# Mutating a minibinder against tRNA-specific adenosine deaminase

The target is tRNA-specific adenosine deaminase from Alphaproteobacteria.

Target sequence: MEMALEEARAAEERGEVPIGAVVVVDDIAVSRSGNRTRELKDVTAHAEIAAIRLACEALGQERLVGADLYVTLEPCTMCAAAISFARIRRLYYGAEDPKGGAVDNGVRFYGQPTCHHAPEVYSGFNEVQSADLLRKFFSQRREAP

Starting binder: LSKLMVREMLALIKQPEPSPRIRRRHVRSDAKFLALAIREGELGLAIEFLRDIAEVKGIEVVREVIEEAKRQ

Backbone model:
Amino acid sequence: MEMALEEARAAEERGEVPIGAVVVVDDIAVSRSGNRTRELKDVTAHAEIAAIRLACEALGQERLVGADLYVTLEPCTMCAAAISFARIRRLYYGAEDPKGGAVDNGVRFYGQPTCHHAPEVYSGFNEVQSADLLRKFFSQRREAP
Amino acid sequence: LSKLMVREMLALIKQPEPSPRIRRRHVRSDAKFLALAIREGELGLAIEFLRDIAEVKGIEVVREVIEEAKRQ
Repeated sequence: MEMALEEARAAEERGEVPIGAVVVVDDIAVSRSGNRTRELKDVTAHAEIAAIRLACEALGQERLVGADLYVTLEPCTMCAAAISFARIRRLYYGAEDPKGGAVDNGVRFYGQPTCHHAPEVYSGFNEVQSADLLRKFFSQRREAP
Repeated sequence: LSKLMVREMLALIKQPEPSPRIRRRHVRSDAKFLALAIREGELGLAIEFLRDIAEVKGIEVVREVIEEAKRQ
């Protein structure tokens, strides 16, 4: 989770929403990324999506079976589905997102009948730090999307 | 059980819990790990994890973690 927080802080410095993600295989980080929706002009360029794409490229694989994903904020519906399609084994997230999250809030995607693969979910890791980054960013929203 | 997962769960024990909501979420994550350790046959790890929780958070939290693990 510390590496994901580093990516979240880097995203803040770029003027992005401060969210970071890391994909880990066999205790080795194979990819890391922050939110890039503003940089790439792409509403789908969330930290989770970018990290998954980078990991697939690095491994030469479509799926990430046996991989873990660490993310600083509860995944939204889009990212929760992408995590399922990637066959991520375990999802570790930091802060909950009552407004946009889809794992323990909102639609709870992994409990839906159309979800064919659900990761094991753990949460709370550095969540005070993750939440503080988002609050700081929100208070400065003149510089954010 | 990977070494990284064990490291992260041991670190979670030390994370700040400034609200009852955050405390309950940490209890749920601790309980999930405890159940996983028992399911994998890592009873020594499970016992050490509970001892670490008791040492940092107190015995009342250990009871809550065990009860939550039983619900899973």

All structures and outcomes here are computed predictions, and none has been tested by experiment.

## Trial 1: Gln15 to Glu

What happens when Gln15, in a binder loop, becomes Glu?

Result: Predicted affinity falls, so the starting design remains the current lead. Gln15 rests against target Asn126 and hydrogen-bonds to its backbone. Glu has a similar shape but is charged and lacks the amide's hydrogen-bond donor. That may matter, though the variant cannot be placed reliably enough to tell.

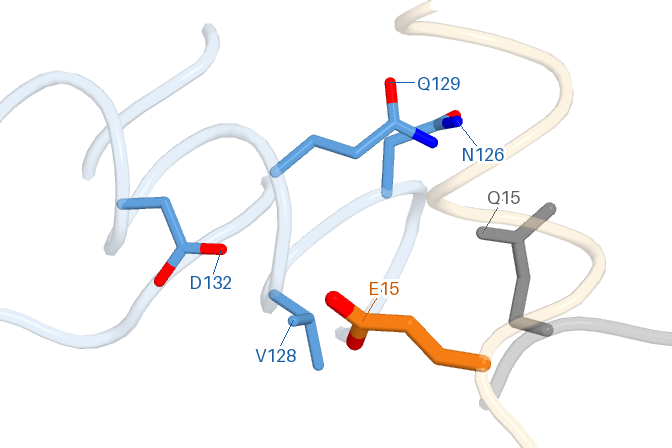
Gln15 to Glu, overlaid on the earlier pose near target Asn126 and Val128, with the old side chain gray, the new one orange and target residues blue. Only one of the repeated predictions is pictured each time, with dashes for its possible hydrogen bonds; the description keeps to bonds found in a majority of the models.

## Trial 2: Arg21 to Gln, Arg25 to His, Asp52 to Glu

How does the binder fare with two fewer arginines in helix 2 and a longer acid in helix 3?

Result: Predicted affinity rises sharply, and all three mutations carry forward. At position 21, a salt bridge to target Glu96 becomes a hydrogen bond. His25 still touches Glu96, trades a salt bridge with target Glu127 for a hydrogen bond, and gives up bonds to Gly94 and Ser123.

Binder Arg28 picks up Ser123, while His26 loses its bond to Glu127 and Glu8 its contact with target Phe125. Position 52 has no stable target partner. These contacts do not readily explain the gain, and no single mutation can take the credit.

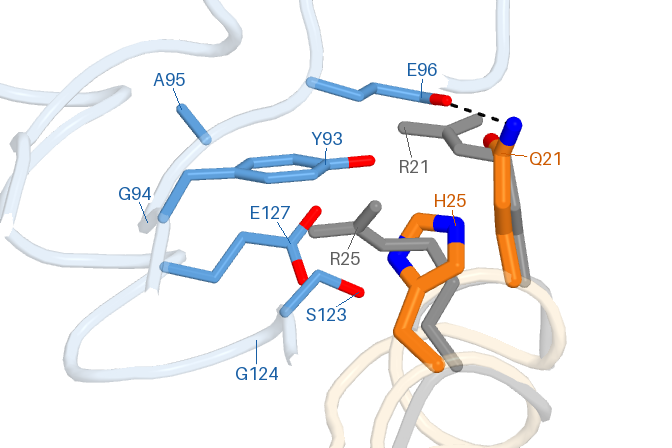
Arg25 to His and Arg21 to Gln near target Glu96, Ser123 and Glu127.

## Trial 3: Asp30 to Gln, Leu45 to Glu

What comes of removing a negative charge from helix 2 and adding one to helix 3?

Result: The pair is computed to be favorable and joins the current lead. Neither position consistently touches the target before or after, and binder Leu12 loses contact with target Gly124, so the interface offers no clear reason.

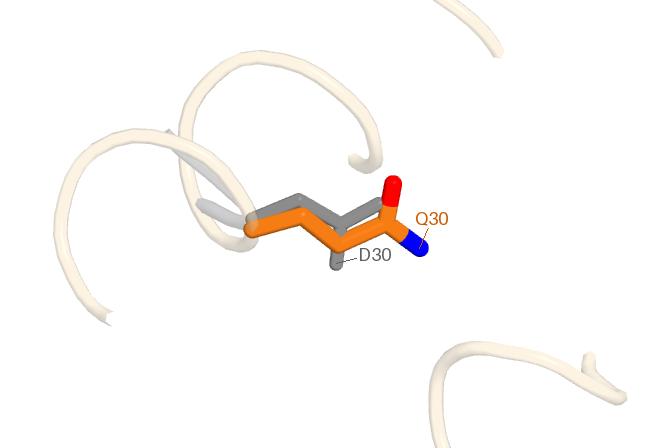
Asp30 to Gln, with no target residue near enough to draw.

## Trial 4: Leu4 to Gly

What if position 4, in helix 1, has no side chain?

Result: This is predicted to weaken binding, so Leu4 stays. The backbone hydrogen bond to target Asp27 survives, but leucine's packing against Val24, Asp27 and Tyr70 disappears. Uncovering this partly hydrophobic patch is the likely cost, and glycine may also loosen the helix.

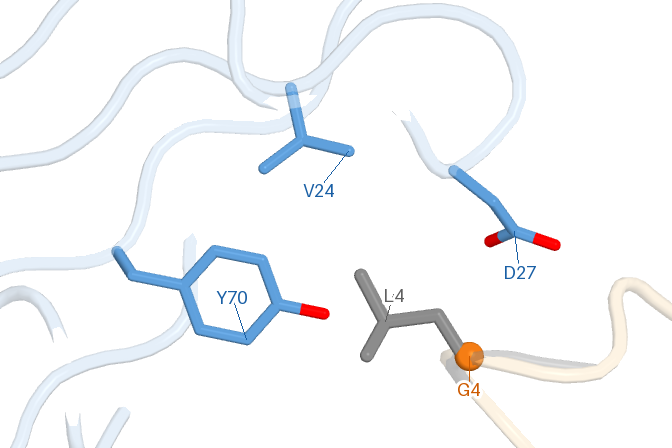
Leu4 to Gly beside target Val24, Asp27 and Tyr70.

## Trial 5: Ile22 to Leu, His25 to Phe, Glu40 to Asp

Do these three mutations along helix 2 shift the prediction?

Result: Predicted affinity is about the same, and none is kept. Leu22 retains target Glu127 and adds Gly124. Phe25 cannot hydrogen-bond to Glu127, but lies against Glu96, Asp104 and Ser123. The shorter Asp40 loses a glancing contact with target Arg90, while binder Gln15 and Pro16 gain contacts with Asn126 and Val128. New packing may offset the lost bond.

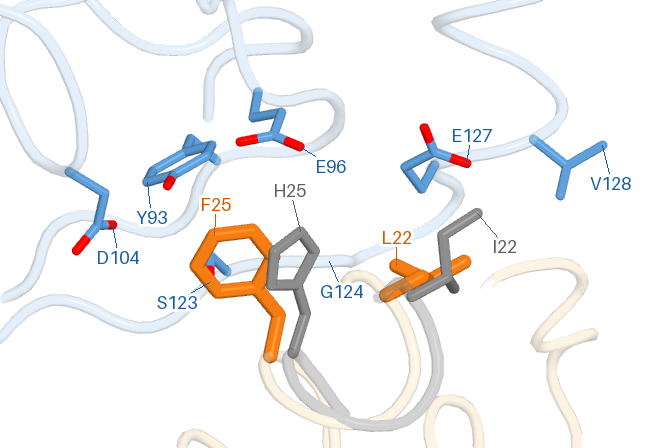
His25 to Phe and Ile22 to Leu near target Glu96, Asp104, Gly124 and Glu127.

## Trial 6: His25 to Arg

What does restoring arginine at position 25 alone do?

Result: Computed binding hardly changes, and His25 remains. Arg25 forms salt bridges with target Glu96 and Glu127, where histidine offers packing and a hydrogen bond, but binder Arg28 loses its bond to Ser123. Charged groups must shed water to pair, which may cancel their benefit.

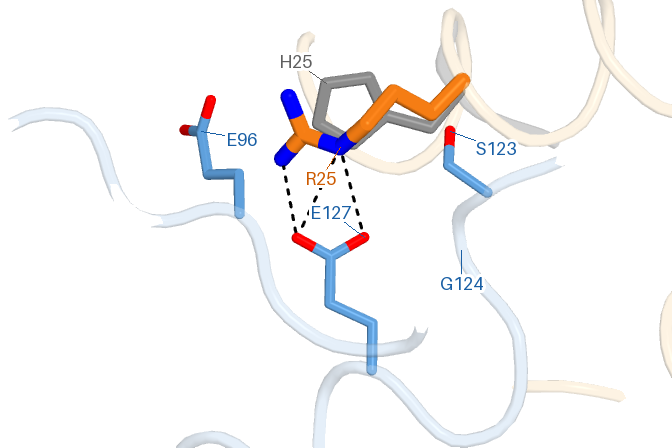
His25 to Arg near target Glu96 and Glu127.

## Trial 7: Glu8 to Trp

How does helix 1 respond to a large aromatic residue at position 8?

Result: Predicted affinity falls steeply, and Glu8 is retained. Glu8 hydrogen-bonds to the backbone of target Met1 and leans on Tyr70. Tryptophan probably forfeits that bond and crowds the site, although its modelled placement is too uncertain to confirm this.

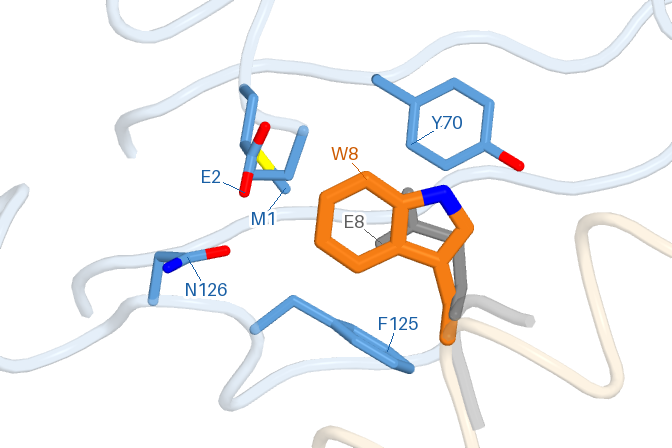
Glu8 to Trp near target Met1, Tyr70 and Phe125.

## Trial 8: Pro18 to Gly, His25 to Arg

What if Arg25 comes with a glycine in the binder's loop?

Result: The combination is computed to be strongly unfavorable and is dropped. Pro18's contact with target Val128 vanishes, while Arg25 again bridges Glu96 and Glu127 and binder Gln15 gains a bond to Asn126. Since Arg25 alone is neutral on this same lead, glycine is the likely cause, through lost packing or a floppier loop.

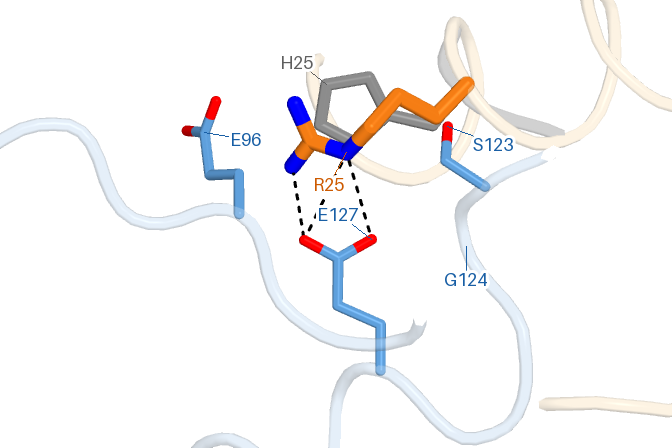
His25 to Arg beside target Glu96, Ser123 and Glu127.

## Trial 9: Ser19 to Thr

Does an extra methyl group at loop position 19 matter?

Result: It is predicted to strengthen binding, and Thr19 enters the current lead. Neither residue makes a lasting target contact. Branched threonine might steady the loop, but the contacts cannot establish that.

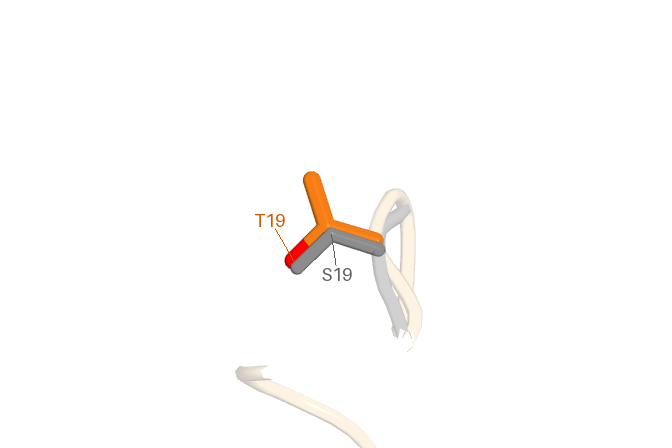
Ser19 to Thr, with no target residue within drawing range.

## Trial 10: Leu4 to Lys, Pro16 to Tyr, Leu36 to Trp

What follows from a charge in helix 1 plus aromatics in the loop and helix 2?

Result: Predicted affinity falls greatly, and the current lead stands. Binder Pro16 only grazes target Val128, as Leu36 does Arg90 and Tyr122, whereas Leu4 nestles against Val24 and Tyr70. Lysine may suit that patch poorly, but with three mutations and no dependable pose, the cause stays open.

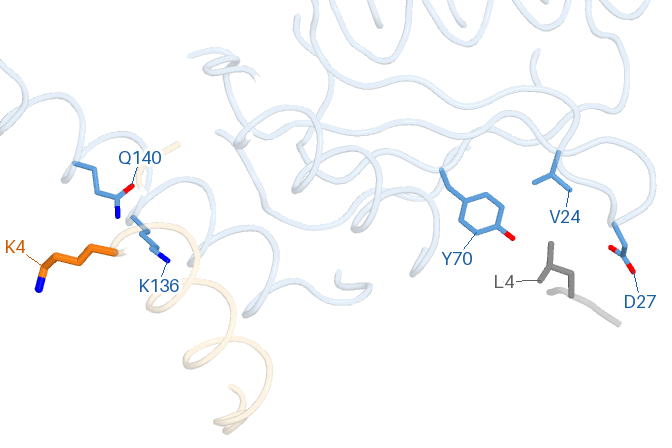
Leu4 to Lys, overlaid on the earlier pose near target Val24, Asp27 and Tyr70.

## Trial 11: Leu4 to Gln, Leu12 to Phe, Arg28 to Ala

How about an amide and a ring in helix 1, with a shorter side chain in helix 2?

Result: The set is predicted to weaken binding greatly and is discarded. In the current lead, Leu12 touches target Phe125, and Arg28 now forms a salt bridge with target Asp104. Alanine cannot make that bridge, and Gln4 is a polar substitute for a hydrophobic contact. The variant's position is uncertain, and any of the three could contribute.

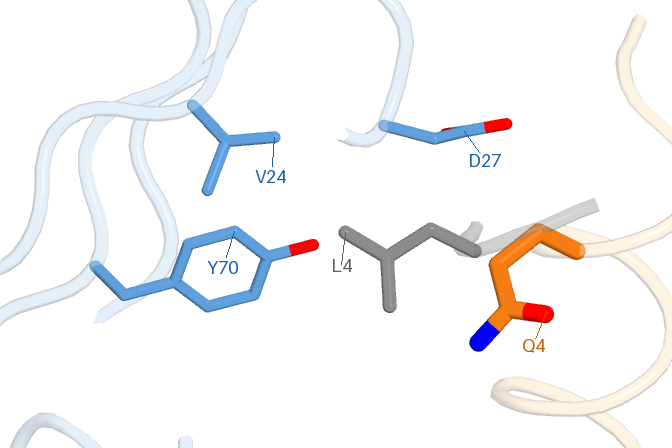
Leu4 to Gln near target Val24, Asp27 and Tyr70.

## Trial 12: Met5 to Phe, Gln15 to Glu, Ile59 to Leu

What happens when Glu15 accompanies hydrophobic swaps in helices 1 and 4?

Result: Together they are computed to be very unfavorable, so none is adopted. Phe5 keeps methionine's contacts with target Arg90 and Tyr122 and adds Tyr92, but binder Met9 loses Tyr122. Glu15 bonds to the Asn126 backbone while its packing shifts to Phe125, and position 59 stays off the interface. The rigid ring may disturb neighboring packing, though it is not tested alone.

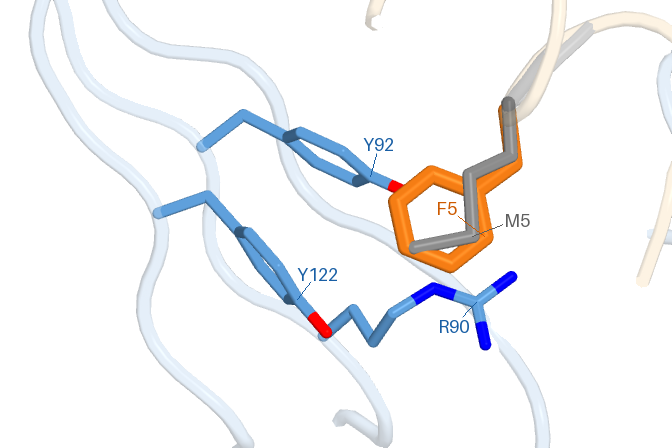
Met5 to Phe near target Arg90, Tyr92 and Tyr122.

## Trial 13: Gln21 to Arg, Ser29 to Asn

What if helix 2 regains Arg21 and takes an amide at position 29?

Result: Predicted affinity falls sharply, leaving the current lead unchanged. Gln21 by now has no regular target partner, while Ser29 sits against target Tyr122 and bonds to the Ser123 backbone. Asparagine may fit that spot badly, but the variant has no trustworthy pose and Arg21 could share the blame.

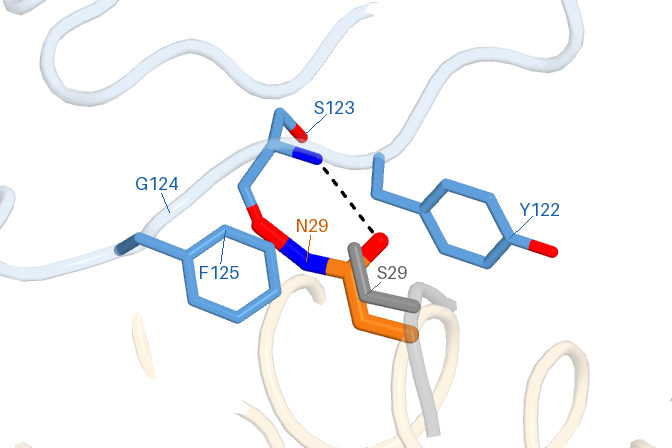
Ser29 to Asn near target Tyr122, Ser123 and Phe125.

## Trial 14: Gln15 to Glu, Ser29 to Thr

How does threonine at position 29 combine with Glu15?

Result: Predicted affinity holds roughly level, and neither mutation is kept. Both residues preserve their bonds to the target backbone and now touch Phe125. Binder Met5 also gains target Tyr92, and Glu8 gains Phe125. Because Glu15 alone is unfavorable in the starting design, Thr29 may be compensating, keeping a hydroxyl while adding packing.

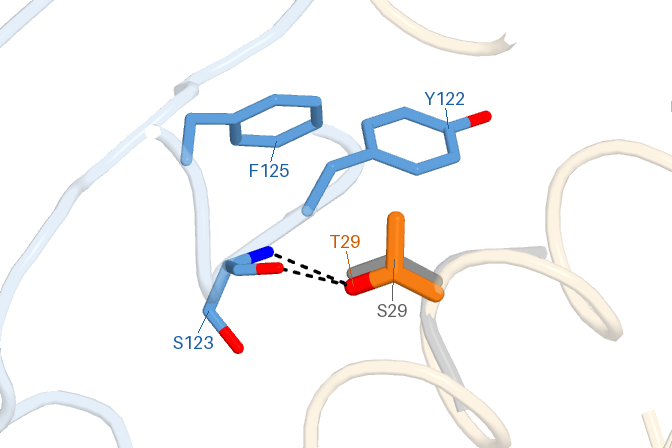
Ser29 to Thr beside target Tyr122, Ser123 and Phe125.

## Trial 15: Glu17 to Met, His25 to Arg

What does Arg25 do alongside a nonpolar replacement for a loop acid?

Result: The pair is predicted to weaken binding and is set aside. Arg25 forms its familiar salt bridges with target Glu96 and Glu127, and position 17 has no persistent contact either way. Arg25's neutrality on an earlier lead points toward Met17 or the combination, for reasons the contacts do not reveal.

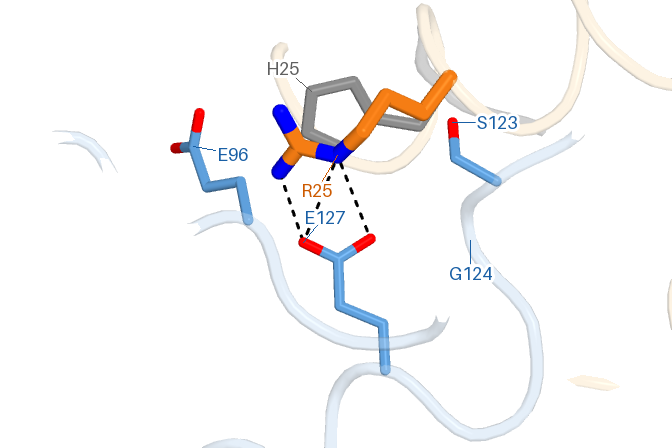
His25 to Arg near target Glu96, Gly124 and Glu127.

## Trial 16: Lys3 to Asn, Met9 to Arg

What is the effect of moving a positive charge along helix 1?

Result: The move is computed to be highly unfavorable and is not kept. Binder Lys3 bonds to target Asp27 through its backbone, which asparagine could also do. Met9 lies against target Tyr122 and Phe125, where a charge may be costly to bury. Arg9 is thus the likelier culprit, though it is not isolated and the complex is modelled with little confidence.

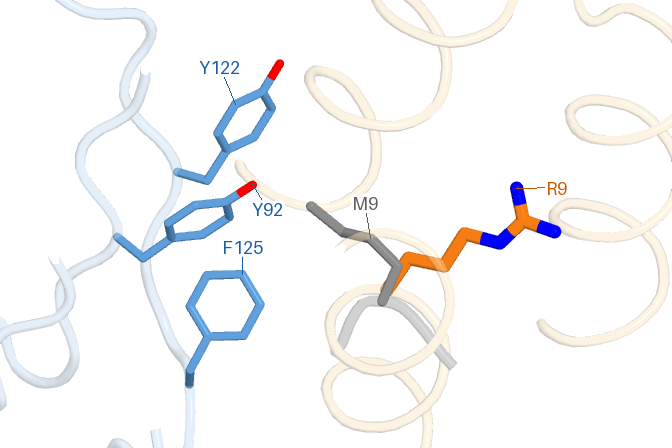
Met9 to Arg near target Tyr92, Tyr122 and Phe125.

## Trial 17: Pro18 to Leu

How does leucine compare with the loop proline at position 18?

Result: Predicted affinity falls a long way, so Pro18 stays. Leucine still touches target Val128, so lost contact is not the explanation. Taken with the glycine trial, this suggests that proline's ring holds the loop in a useful shape.

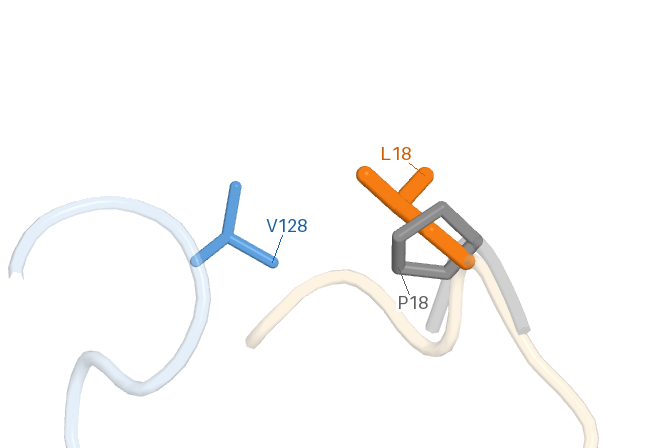
Pro18 to Leu beside target Val128.

## The final design

The best design comes from trial 9 and is predicted to bind far more strongly than the start. It carries Ser19 to Thr, Arg21 to Gln, Arg25 to His, Asp30 to Gln, Leu45 to Glu and Asp52 to Glu.

Final binder: LSKLMVREMLALIKQPEPTPQIRRHHVRSQAKFLALAIREGELGEAIEFLREIAEVKGIEVVREVIEEAKRQ

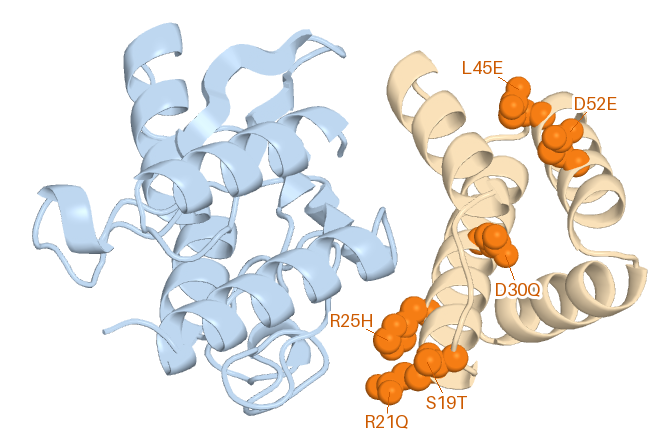
The final complex, with the target pale blue, the binder pale orange and side chains that differ from the start as orange spheres.

## What this target wants from a binder

In helix 1, the predictions favor nonpolar side chains: Leu4 against target Val24 and Tyr70, and Met5, Met9 and Leu12 across Tyr122 and Phe125. Glu8 adds a hydrogen-bond acceptor for the target's Met1 backbone. In the loop, they favor Gln15's amide by target Asn126, a rigid Pro18 by Val128, and threonine at position 19.

Helix 2 meets the target largely through polar groups, with His26, Ser29 and Lys32 bonding to its backbone and Arg28 pairing with Asp104. Position 29 appears to suit a small hydroxyl side chain, while position 25 accepts His, Arg and, alongside other mutations, Phe.

The predictions argue against Gly at 4, Trp at 8 and replacing Pro18. Less certainly, because they come in combinations, polar residues at 4, Phe at 5, Arg at 9 and Asn at 29 also look best avoided.